Client: The target is a NADAR domain-containing protein from a viral metagenome.

Target sequence: MSADKVYFHSRSKDAPPGEGVHEFAKDEKAYEELKKIKDWRKVLSNFHFCPFTYKGFTYNTIEHVYQSQRLGLVCSEKAYLFTLESGDEIGKGDARVARKNRNMIKLEKKMLAKWEEIVDDVQYEAALSKYNACPEALKILRATGEAELWHLVSRSKTHLRFTHLERLRTLLNGD

Starting minibinder sequence: SKALLKLQKMYKKMREPFNEALASALKKLKSASSSGGEEKEKLKKQFDELYKEMREFSEEYQKAKKKLEKQ

The predicted pose of the binder on its target:
């Protein structure tokens, strides 16, 4: 028996749940709340614009936190530029601006290995902050029910399962 | 609860001086790009300490907030 699958990314087209590319919904009536929300798939993306506080600073998107914490392994002042508090165009921008600035410092192999050790926790904690700060996003996350939450990496055709979002959904429903 | 709202208001007020200090420290660090390595290194250490302190302050706030939410 196949599990229901929802696929999302920052440019997802607005289609009924289960009718997106690679999706599956055994009973589409399970997702009636999602059908009422325009572009709900984009809200699940790390690129979704909704300011939230993470570890003392305000970030416009999860992508900002991701790149900030990665650079922060080697340079705090560059990490700070990704916050709203810095006043920098990076922090004030959207996720595309954040991503375009990801390589302002090259991380050596040691730091890349450290990043790989912590990145899942960083993403989980950033998502926790986003969904607690953004009511419409929380509504959408809950409305995905028990479906697997998948992201399609646009350049590589890689399917990434966002199990951290599935865990977060479970935690927030248990509150 | 009144205690929770009071904590949140206090946290917001205390964040502003931290942010101003960080912005000032960053400005000084950027200006020191023409200075010798010792001065730039000192300013970077000062920025790092402020950045760390803000993150620790936020962590303490979150712990206090959770304790009040359980009452």
């Amino acid at each position: 028996m196949s599990a229901d699958k929802v696929y999302f990314h920052s440019r997802s087209k607005d289609a009924p749940p289960g009718e997106g590319v690679h999706e599956f919904a055994k009973d589409e009536k399970a997702y009636e709340e999602l059908k009422k929300i325009k572009d709900w798939r984009k809200v699940l993306s790390n690129f979704h614009f909704c300011p939230f506080t993470y570890k003392g600073f305000t970030y416009n998107t999860i992508e900002h936190v991701y790149q900030s914490q990665r650079l922060g392994l080697v340079c705090s002042e560059k990490a700070y530029l990704f916050t709203l508090e810095s006043g920098d165009e990076i922090g004030k921008g959207d996720a595309r601006v954040a991503r375009k600035n990801r390589n302002m410092i090259k991380l050596e192999k040691k730091m890349l290995a450290k990043w790989e050790e912590i990145v899942d926790d960083v993403q989980y904690e950033a998502a926790l902050s986003k969904y607690n700060a953004c009511p419409e996003a929380l509504k959408i996350l809950r409305a995905t029910g028990e479906a697997e939450l998948w992201h399609l990496v646009s350049r590589s055709k890689t399917h990434l399962r966002f199990t951290h979002l599935e865990r977060l959904r479970t935690l927030l429903n248990g509150d | 609860s009144k205690a929770l709202l009071k904590l949140q208001k206090m946290y917001k007020k205390m964040r502003e001086p931290f942010n101003e200090a960080l912005a000032s420290a960053l400005k000084k660090l950027k200006s020191a790009s023409s200075s010798g390595g010792e001065e730039k290194e000192k300013l970077k250490k000062q920025f790092d300490e402020l950045y760390k302190e803000m993150r620790e302050f936020s962590e303490e706030y979150q712990k206090a907030k959770k304790k009040l939410e359980k009452q």

Consultant: Every structure and binding effect discussed here is inferred by computation, and none is measured.

Client: What happens with L26F and D48S in the binder?

Consultant: The modelled interface improves, and this mutant becomes the incumbent. In binder helix 1, Leu26 rests against the target's Tyr80, while the larger Phe26 also reaches Glu77 and Leu81. In helix 2, Asp48 lies close to the like charge of the target's Glu77, whereas Ser48 is neutral and hydrogen bonds to the target's Ser76. Broader packing and less repulsion could both help, and their contributions cannot be separated.

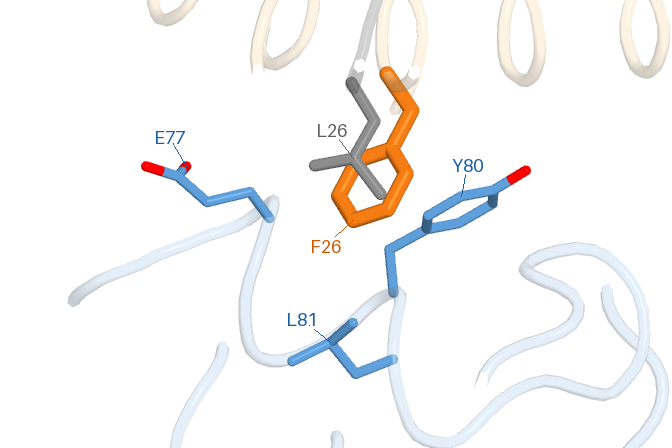
The L26F substitution beside target Glu77, Tyr80 and Leu81, with the old side chain gray, the new one orange and target residues blue. In every panel, a dashed line is a polar contact in that particular model; the text goes by what most predictions agree on, which may be fewer bonds.

Client: What about A23W, F26I, K44R and F47N?

Consultant: Predicted affinity is much lower, and no reliable placement of the binder emerges. Binder Ala23 only grazes the target, and Arg44 keeps the charge of Lys44, which pairs with target Glu77. However, the binder's Phe26 and Phe47 both cover target Glu77 and Tyr80. Losing these rings is a plausible cause, though no substitution is isolated.

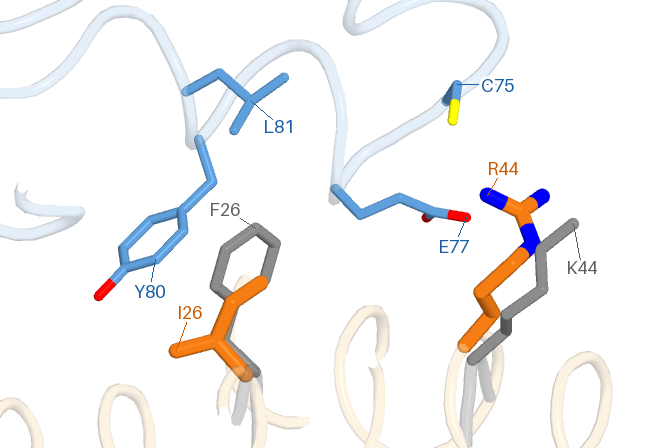
F26I and K44R near target Cys75, Glu77, Tyr80 and Leu81, with the mutant overlaid on the incumbent's pose.

Client: And K52E by itself?

Consultant: It is predicted to be tolerated, with no real gain, so the incumbent stays. Lys52, in binder helix 2, has no lasting contact with the target, and Glu52 merely brushes the target's Ser76. Charge seems to matter little at this peripheral position.

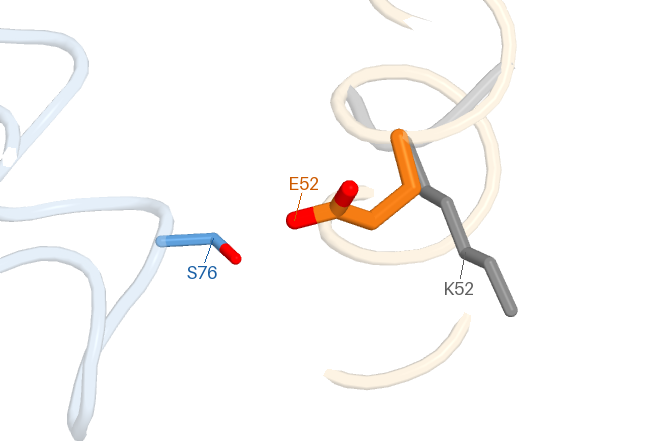
K52E shown with target Ser76.

Client: How does L22Q with F26Y fare?

Consultant: The pair is strongly disfavored by the calculation. Binder Leu22 lies against the target's Phe57 and Tyr80, but polar Gln22 keeps only Tyr80. Binder Tyr26 retains target Tyr80 and Leu81 while losing Glu77. Nearby, target Gly56 gains contact with binder Arg15 and loses it with Met54. Thinner coverage of the target's aromatic patch may be responsible, but either substitution could contribute.

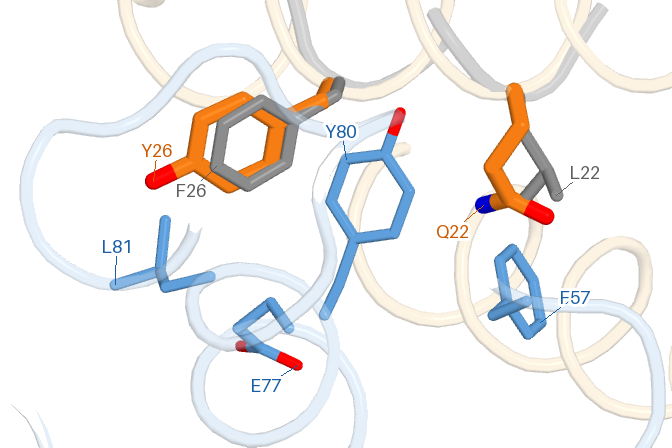
F26Y and L22Q with target Phe57, Glu77, Tyr80 and Leu81.

Client: Suppose the binder takes Y11Q, K44A, S48K and S58T.

Consultant: The modelled interface deteriorates sharply. Ala44 cannot make Lys44's salt bridge to target Glu77, and Lys48 loses Ser48's hydrogen bond to target Ser76. Thr58 touches target Lys55 and Gly56 but lacks Ser58's hydrogen bond to the Gly56 backbone. Gln11 gives up only a faint contact, and binder Arg55 stops packing against target Lys55. The polar losses may add up.

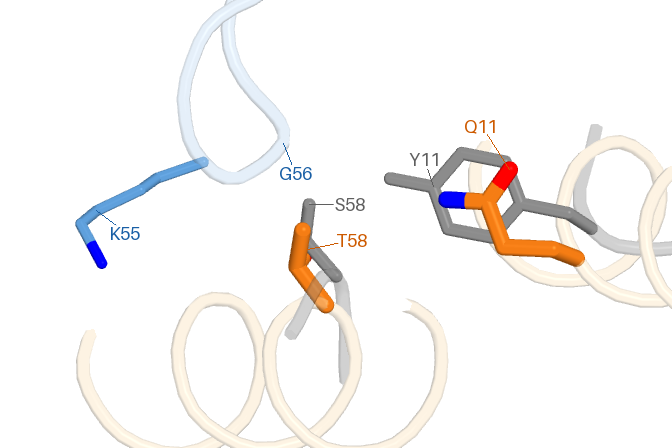
S58T and Y11Q next to target Lys55 and Gly56.

Client: What comes of L29N and Y51S?

Consultant: They are predicted to be very damaging, leaving the binding mode uncertain. Binder Leu29 normally leans on target Glu77, while Tyr51, in binder helix 2, spans the target's Phe57, Ser76 and Tyr80. Serine is far too small to fill that space, which makes it the likelier suspect, although Asn29 also removes a nonpolar surface.

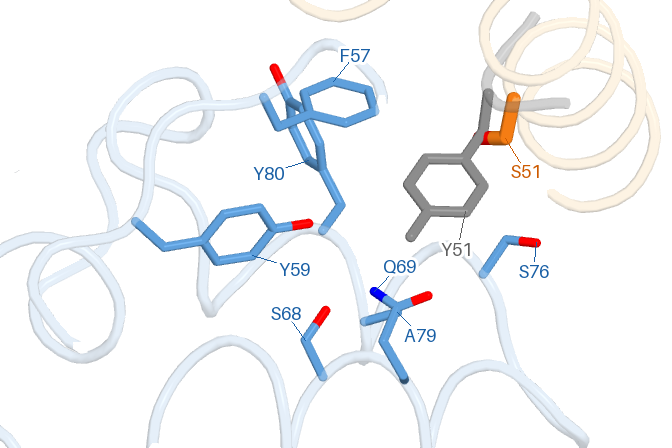
Y51S overlaid on the incumbent's pose, among target Phe57, Tyr59, Ser68, Gln69, Ser76, Ala79 and Tyr80.

Client: How about L22I, F47S, Y51L and M54L together?

Consultant: The calculation heavily disfavors them and cannot place the binder with confidence. The substitutions at binder positions 22 and 54 keep nonpolar side chains beside target Phe57. The others strip away both helix 2 rings that meet target Ser76 and Tyr80, which I suspect is the greater cost.

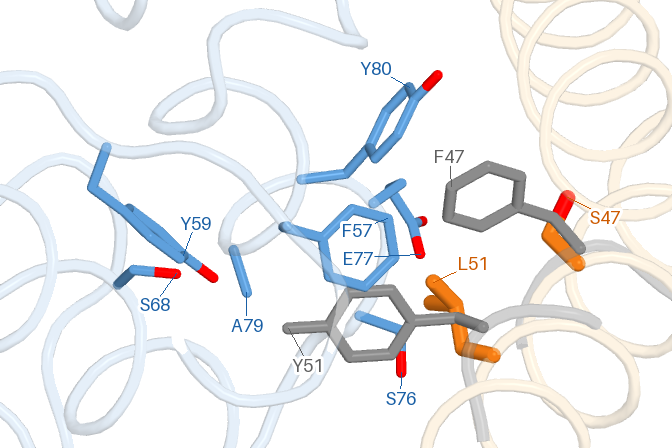
Y51L and F47S overlaid on the incumbent's pose, with target Phe57, Tyr59, Ser68, Ser76, Glu77, Ala79 and Tyr80.

Client: And E16K with M54L?

Consultant: Predicted affinity is essentially unchanged, and the incumbent is kept. Binder position 16 makes no stable target contact with either charge. Binder Leu54 sits against target Gly56 and Phe57 just as Met54 does, so a similarly sized nonpolar residue appears sufficient. Binder Arg15 and Arg55 add contacts with those target residues, to no evident benefit.

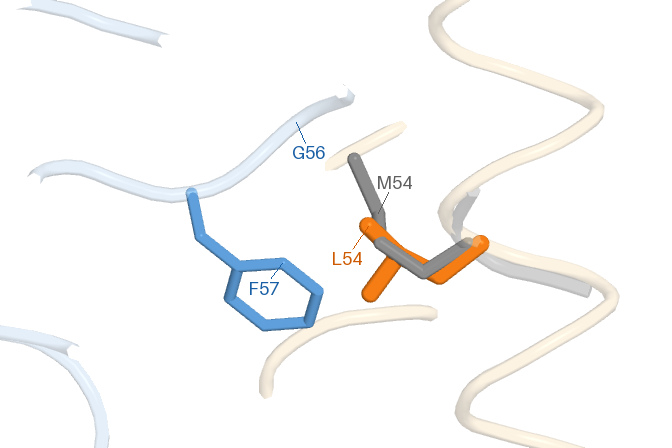
M54L beside target Gly56 and Phe57.

Client: What do F47A and S48A do?

Consultant: Predicted affinity is far lower, with no dependable model of the complex. Alanine suits a helix, but at binder position 47 it cannot replace a ring lying across target Ser76, Glu77 and Tyr80. At position 48 it lacks the hydroxyl that bonds to Ser76. Either loss may contribute.

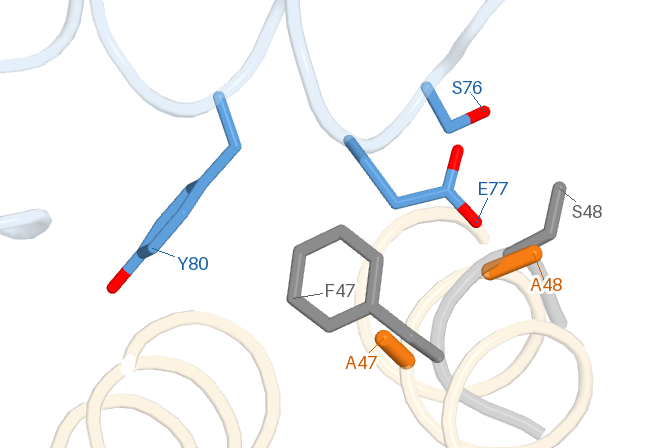
F47A and S48A facing target Ser76, Glu77 and Tyr80.

Client: What is the outcome for L22R, F26K, F47N and S48N?

Consultant: This mutant is predicted to be severely damaging, and its position on the target is unresolved. Binder Leu22, Phe26 and Phe47 all surround target Tyr80, and each becomes charged or polar, while Ser48 is also replaced. That probably dismantles the nonpolar face, without showing which substitution costs most.

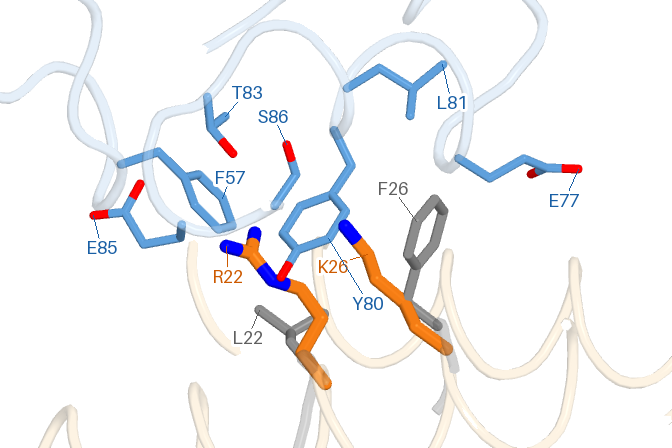
F26K and L22R overlaid on the incumbent's pose, near target Phe57, Glu77, Tyr80, Leu81, Thr83, Glu85 and Ser86.

Client: And L22R paired with R55Q?

Consultant: The pair is predicted to be tolerated, without displacing the incumbent. Binder Arg22 keeps the contacts with target Phe57 and Tyr80, presumably through its long aliphatic stem, and adds a hydrogen bond to Tyr80. Binder Gln55 touches target Lys55 and Phe57, shedding both Arg55's like-charge encounter with Lys55 and its hydrogen bond to target Gln69. Neighboring contacts also shift, and the gains and losses may cancel.

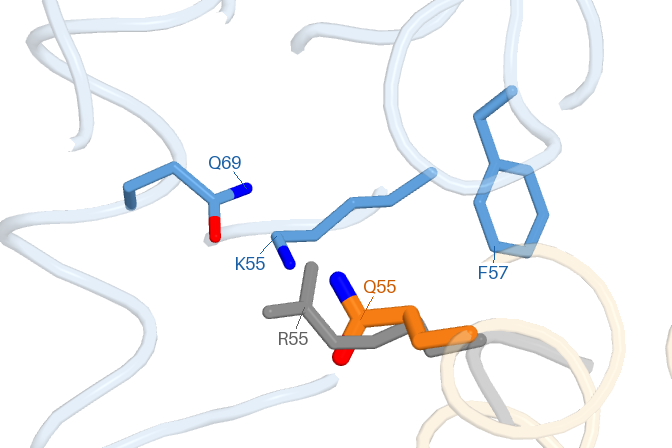
R55Q with target Lys55, Phe57 and Gln69.

Client: What about F47M alone?

Consultant: It is strongly disfavored by the calculation, which finds no trustworthy binding arrangement. Here binder position 47 is isolated. Methionine is sizeable and nonpolar, so hydrophobicity seems insufficient. The surface formed by target Ser76, Glu77 and Tyr80 probably needs the flat, rigid ring of phenylalanine.

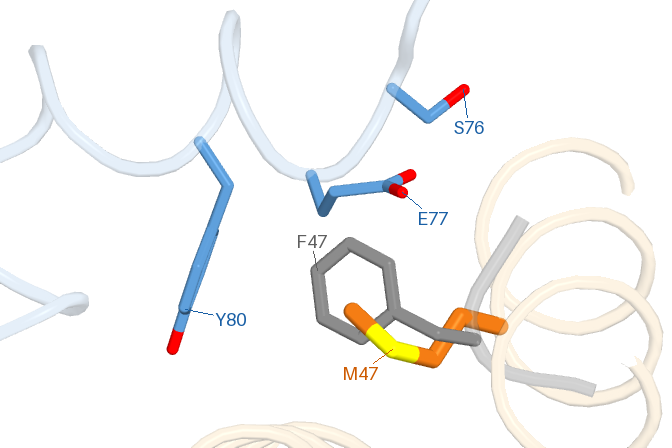
F47M overlaid on the incumbent's pose, against target Ser76, Glu77 and Tyr80.

Client: How do Y11N and Y51N turn out?

Consultant: The modelled interface deteriorates greatly, and the binder's placement becomes doubtful. Binder Tyr11 only skims target Gly56, whereas Tyr51 is central. A short polar asparagine is unlikely to bridge target Phe57 and Tyr80, so Y51N is the more probable cause.

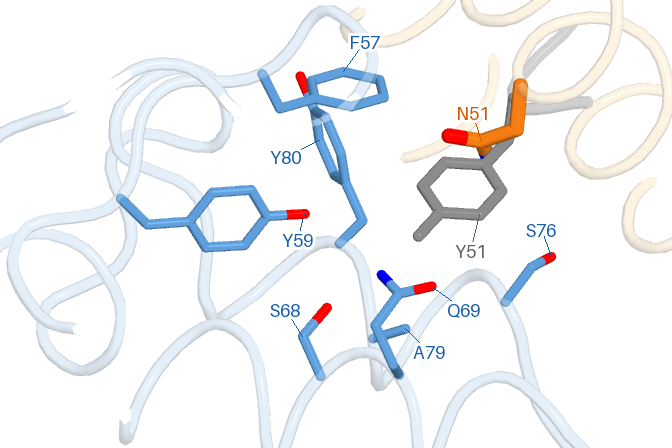
Y51N among target Phe57, Tyr59, Ser68, Gln69, Ser76, Ala79 and Tyr80.

Client: And L22I on its own?

Consultant: It is predicted to be advantageous and gives a new incumbent. Binder Ile22 meets the same target residues as leucine, Phe57 and Tyr80. Binder Asn19 now touches target Phe57 and Glu85 and hydrogen bonds to the Gly56 backbone, although binder Ser48 loses its bond to target Ser76. Isoleucine's different branching may seat helix 1 more snugly.

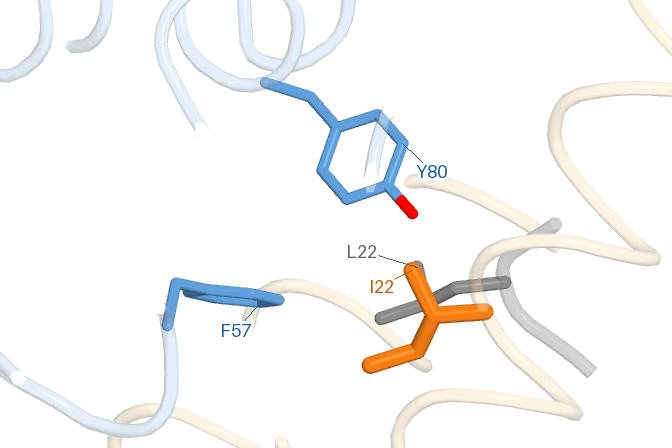
L22I against target Phe57 and Tyr80.

Client: What does F26Y do in that background?

Consultant: Predicted affinity stays about level, so binder Phe26 remains. Tyr26 loses target Glu77 but keeps Tyr80 and Leu81, suggesting that the ring's nonpolar contacts matter most. This also points toward Gln22 as the problem in the L22Q and F26Y mutant, though the backgrounds differ.

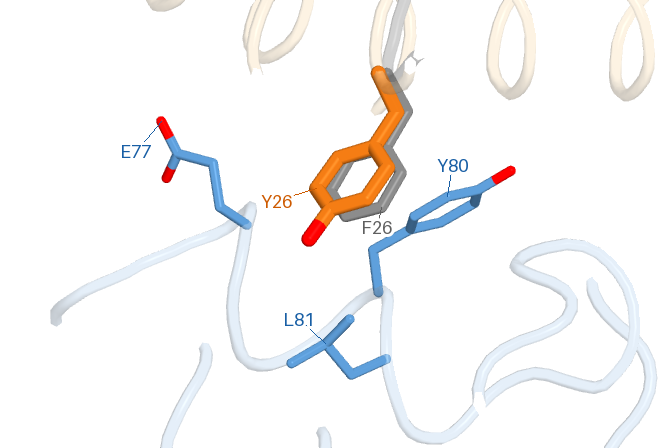
F26Y beside target Glu77, Tyr80 and Leu81.

Client: What happens with A23M, F26M, L29I and R55V?

Consultant: Predicted affinity is markedly lower. Binder Met26 misses target Leu81, Ile29 scarcely reaches target Glu77, and Met23 remains marginal. Binder Val55 escapes the like charge of target Lys55 but cannot bond to Gln69. Binder Ser48 regains its hydrogen bond, yet Arg15 loses its salt bridge to target Glu85 and Asn19 parts from target Gly56 and Phe57. Helix 1 appears loosened along its length, with no single culprit established.

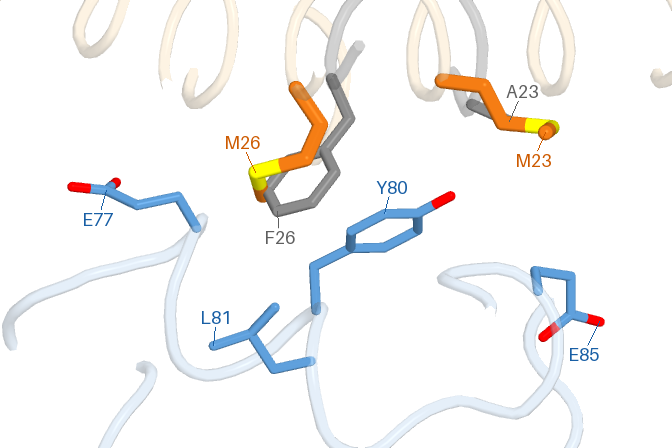
F26M and A23M with target Glu77, Tyr80, Leu81 and Glu85.

Client: How about N19L, E39L, K52H and E59D?

Consultant: The calculation favors this mutant, which becomes the incumbent. Binder Leu19 gives up Asn19's backbone hydrogen bond but keeps contact with target Phe57 and Glu85, and a nonpolar side chain may suit that ring better. Binder Asp59 preserves Glu59's salt bridge to target Lys55, His52 brushes target Ser76, and Leu39 makes no persistent contact. The bond from binder Ser48 to Ser76 returns. No substitution can take the credit alone.

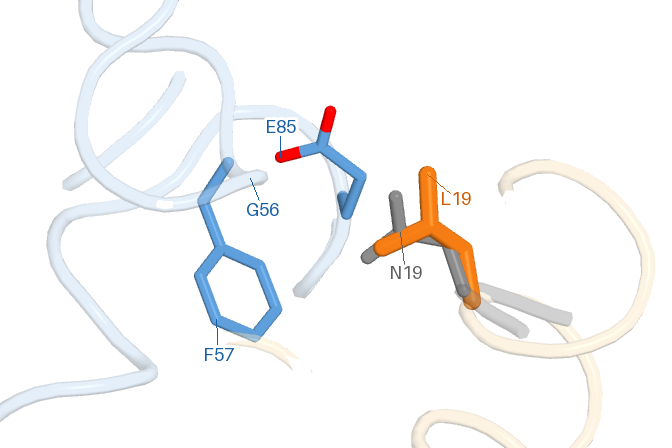
N19L near target Gly56, Phe57 and Glu85.

Client: And Y51Q?

Consultant: It is predicted to be highly damaging, so the incumbent stands. Binder Gln51 hydrogen bonds to the side chain and backbone of target Ser76, but abandons Phe57 and Tyr80. Binder Arg55 also moves away from target Lys55 and loses its bond to Gln69. The new hydrogen bonds apparently cannot replace aromatic packing, consistent with the mutants carrying serine, leucine or asparagine here.

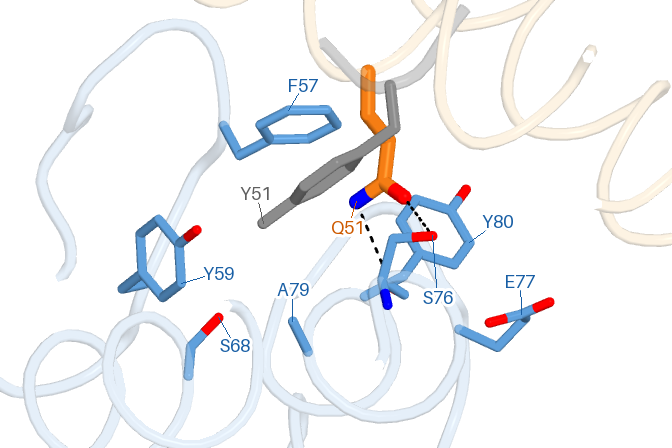
Y51Q among target Phe57, Tyr59, Ser68, Ser76, Glu77, Ala79 and Tyr80.

Client: Which design is best overall?

Consultant: The one carrying N19L, L22I, L26F, E39L, D48S, K52H and E59D. Its predicted affinity is far higher than the starting design's, and its interface is modelled with confidence.

Final sequence: SKALLKLQKMYKKMREPFLEAIASAFKKLKSASSSGGELKEKLKKQFSELYHEMREFSDEYQKAKKKLEKQ

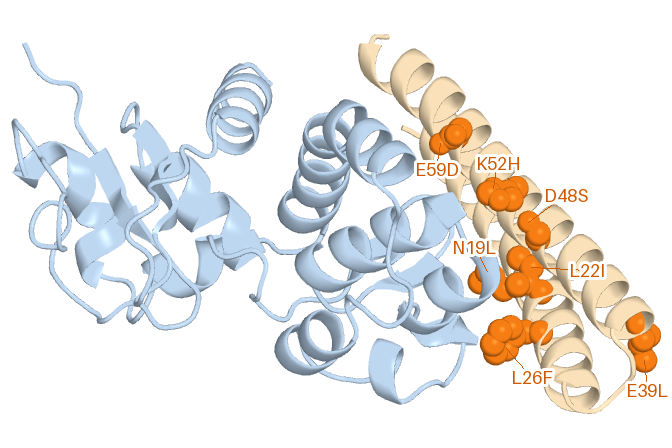
The final complex, with the target pale blue, the binder pale orange and side chains that differ from the start as orange spheres.

Client: So what does this target want from a binder?

Consultant: The predictions favor a largely nonpolar face covering the target's strand residue Phe57 and its helical stretch from Ser76 to Leu81. Binder Phe47 and Tyr51 have the clearest support, since single substitutions at either are predicted to be very damaging. Position 26 suits phenylalanine or tyrosine, and position 22 prefers isoleucine to leucine. Leucine at 19 and 29, and methionine or leucine at 54, complete that face.

Around it, the favored design pairs binder Arg15 with target Glu85 and binder Asp59 with target Lys55. Binder Ser48 bonds to target Ser76, and Ser58 to the target's Gly56 backbone, though these polar contacts are not tested individually. Binder positions 16 and 52 appear permissive. The predictions argue against trading the aromatic rings for small, polar or flexible side chains, even where hydrogen bonds are gained, and more tentatively against glutamine at binder position 22 or an acid at 48, beside target Glu77.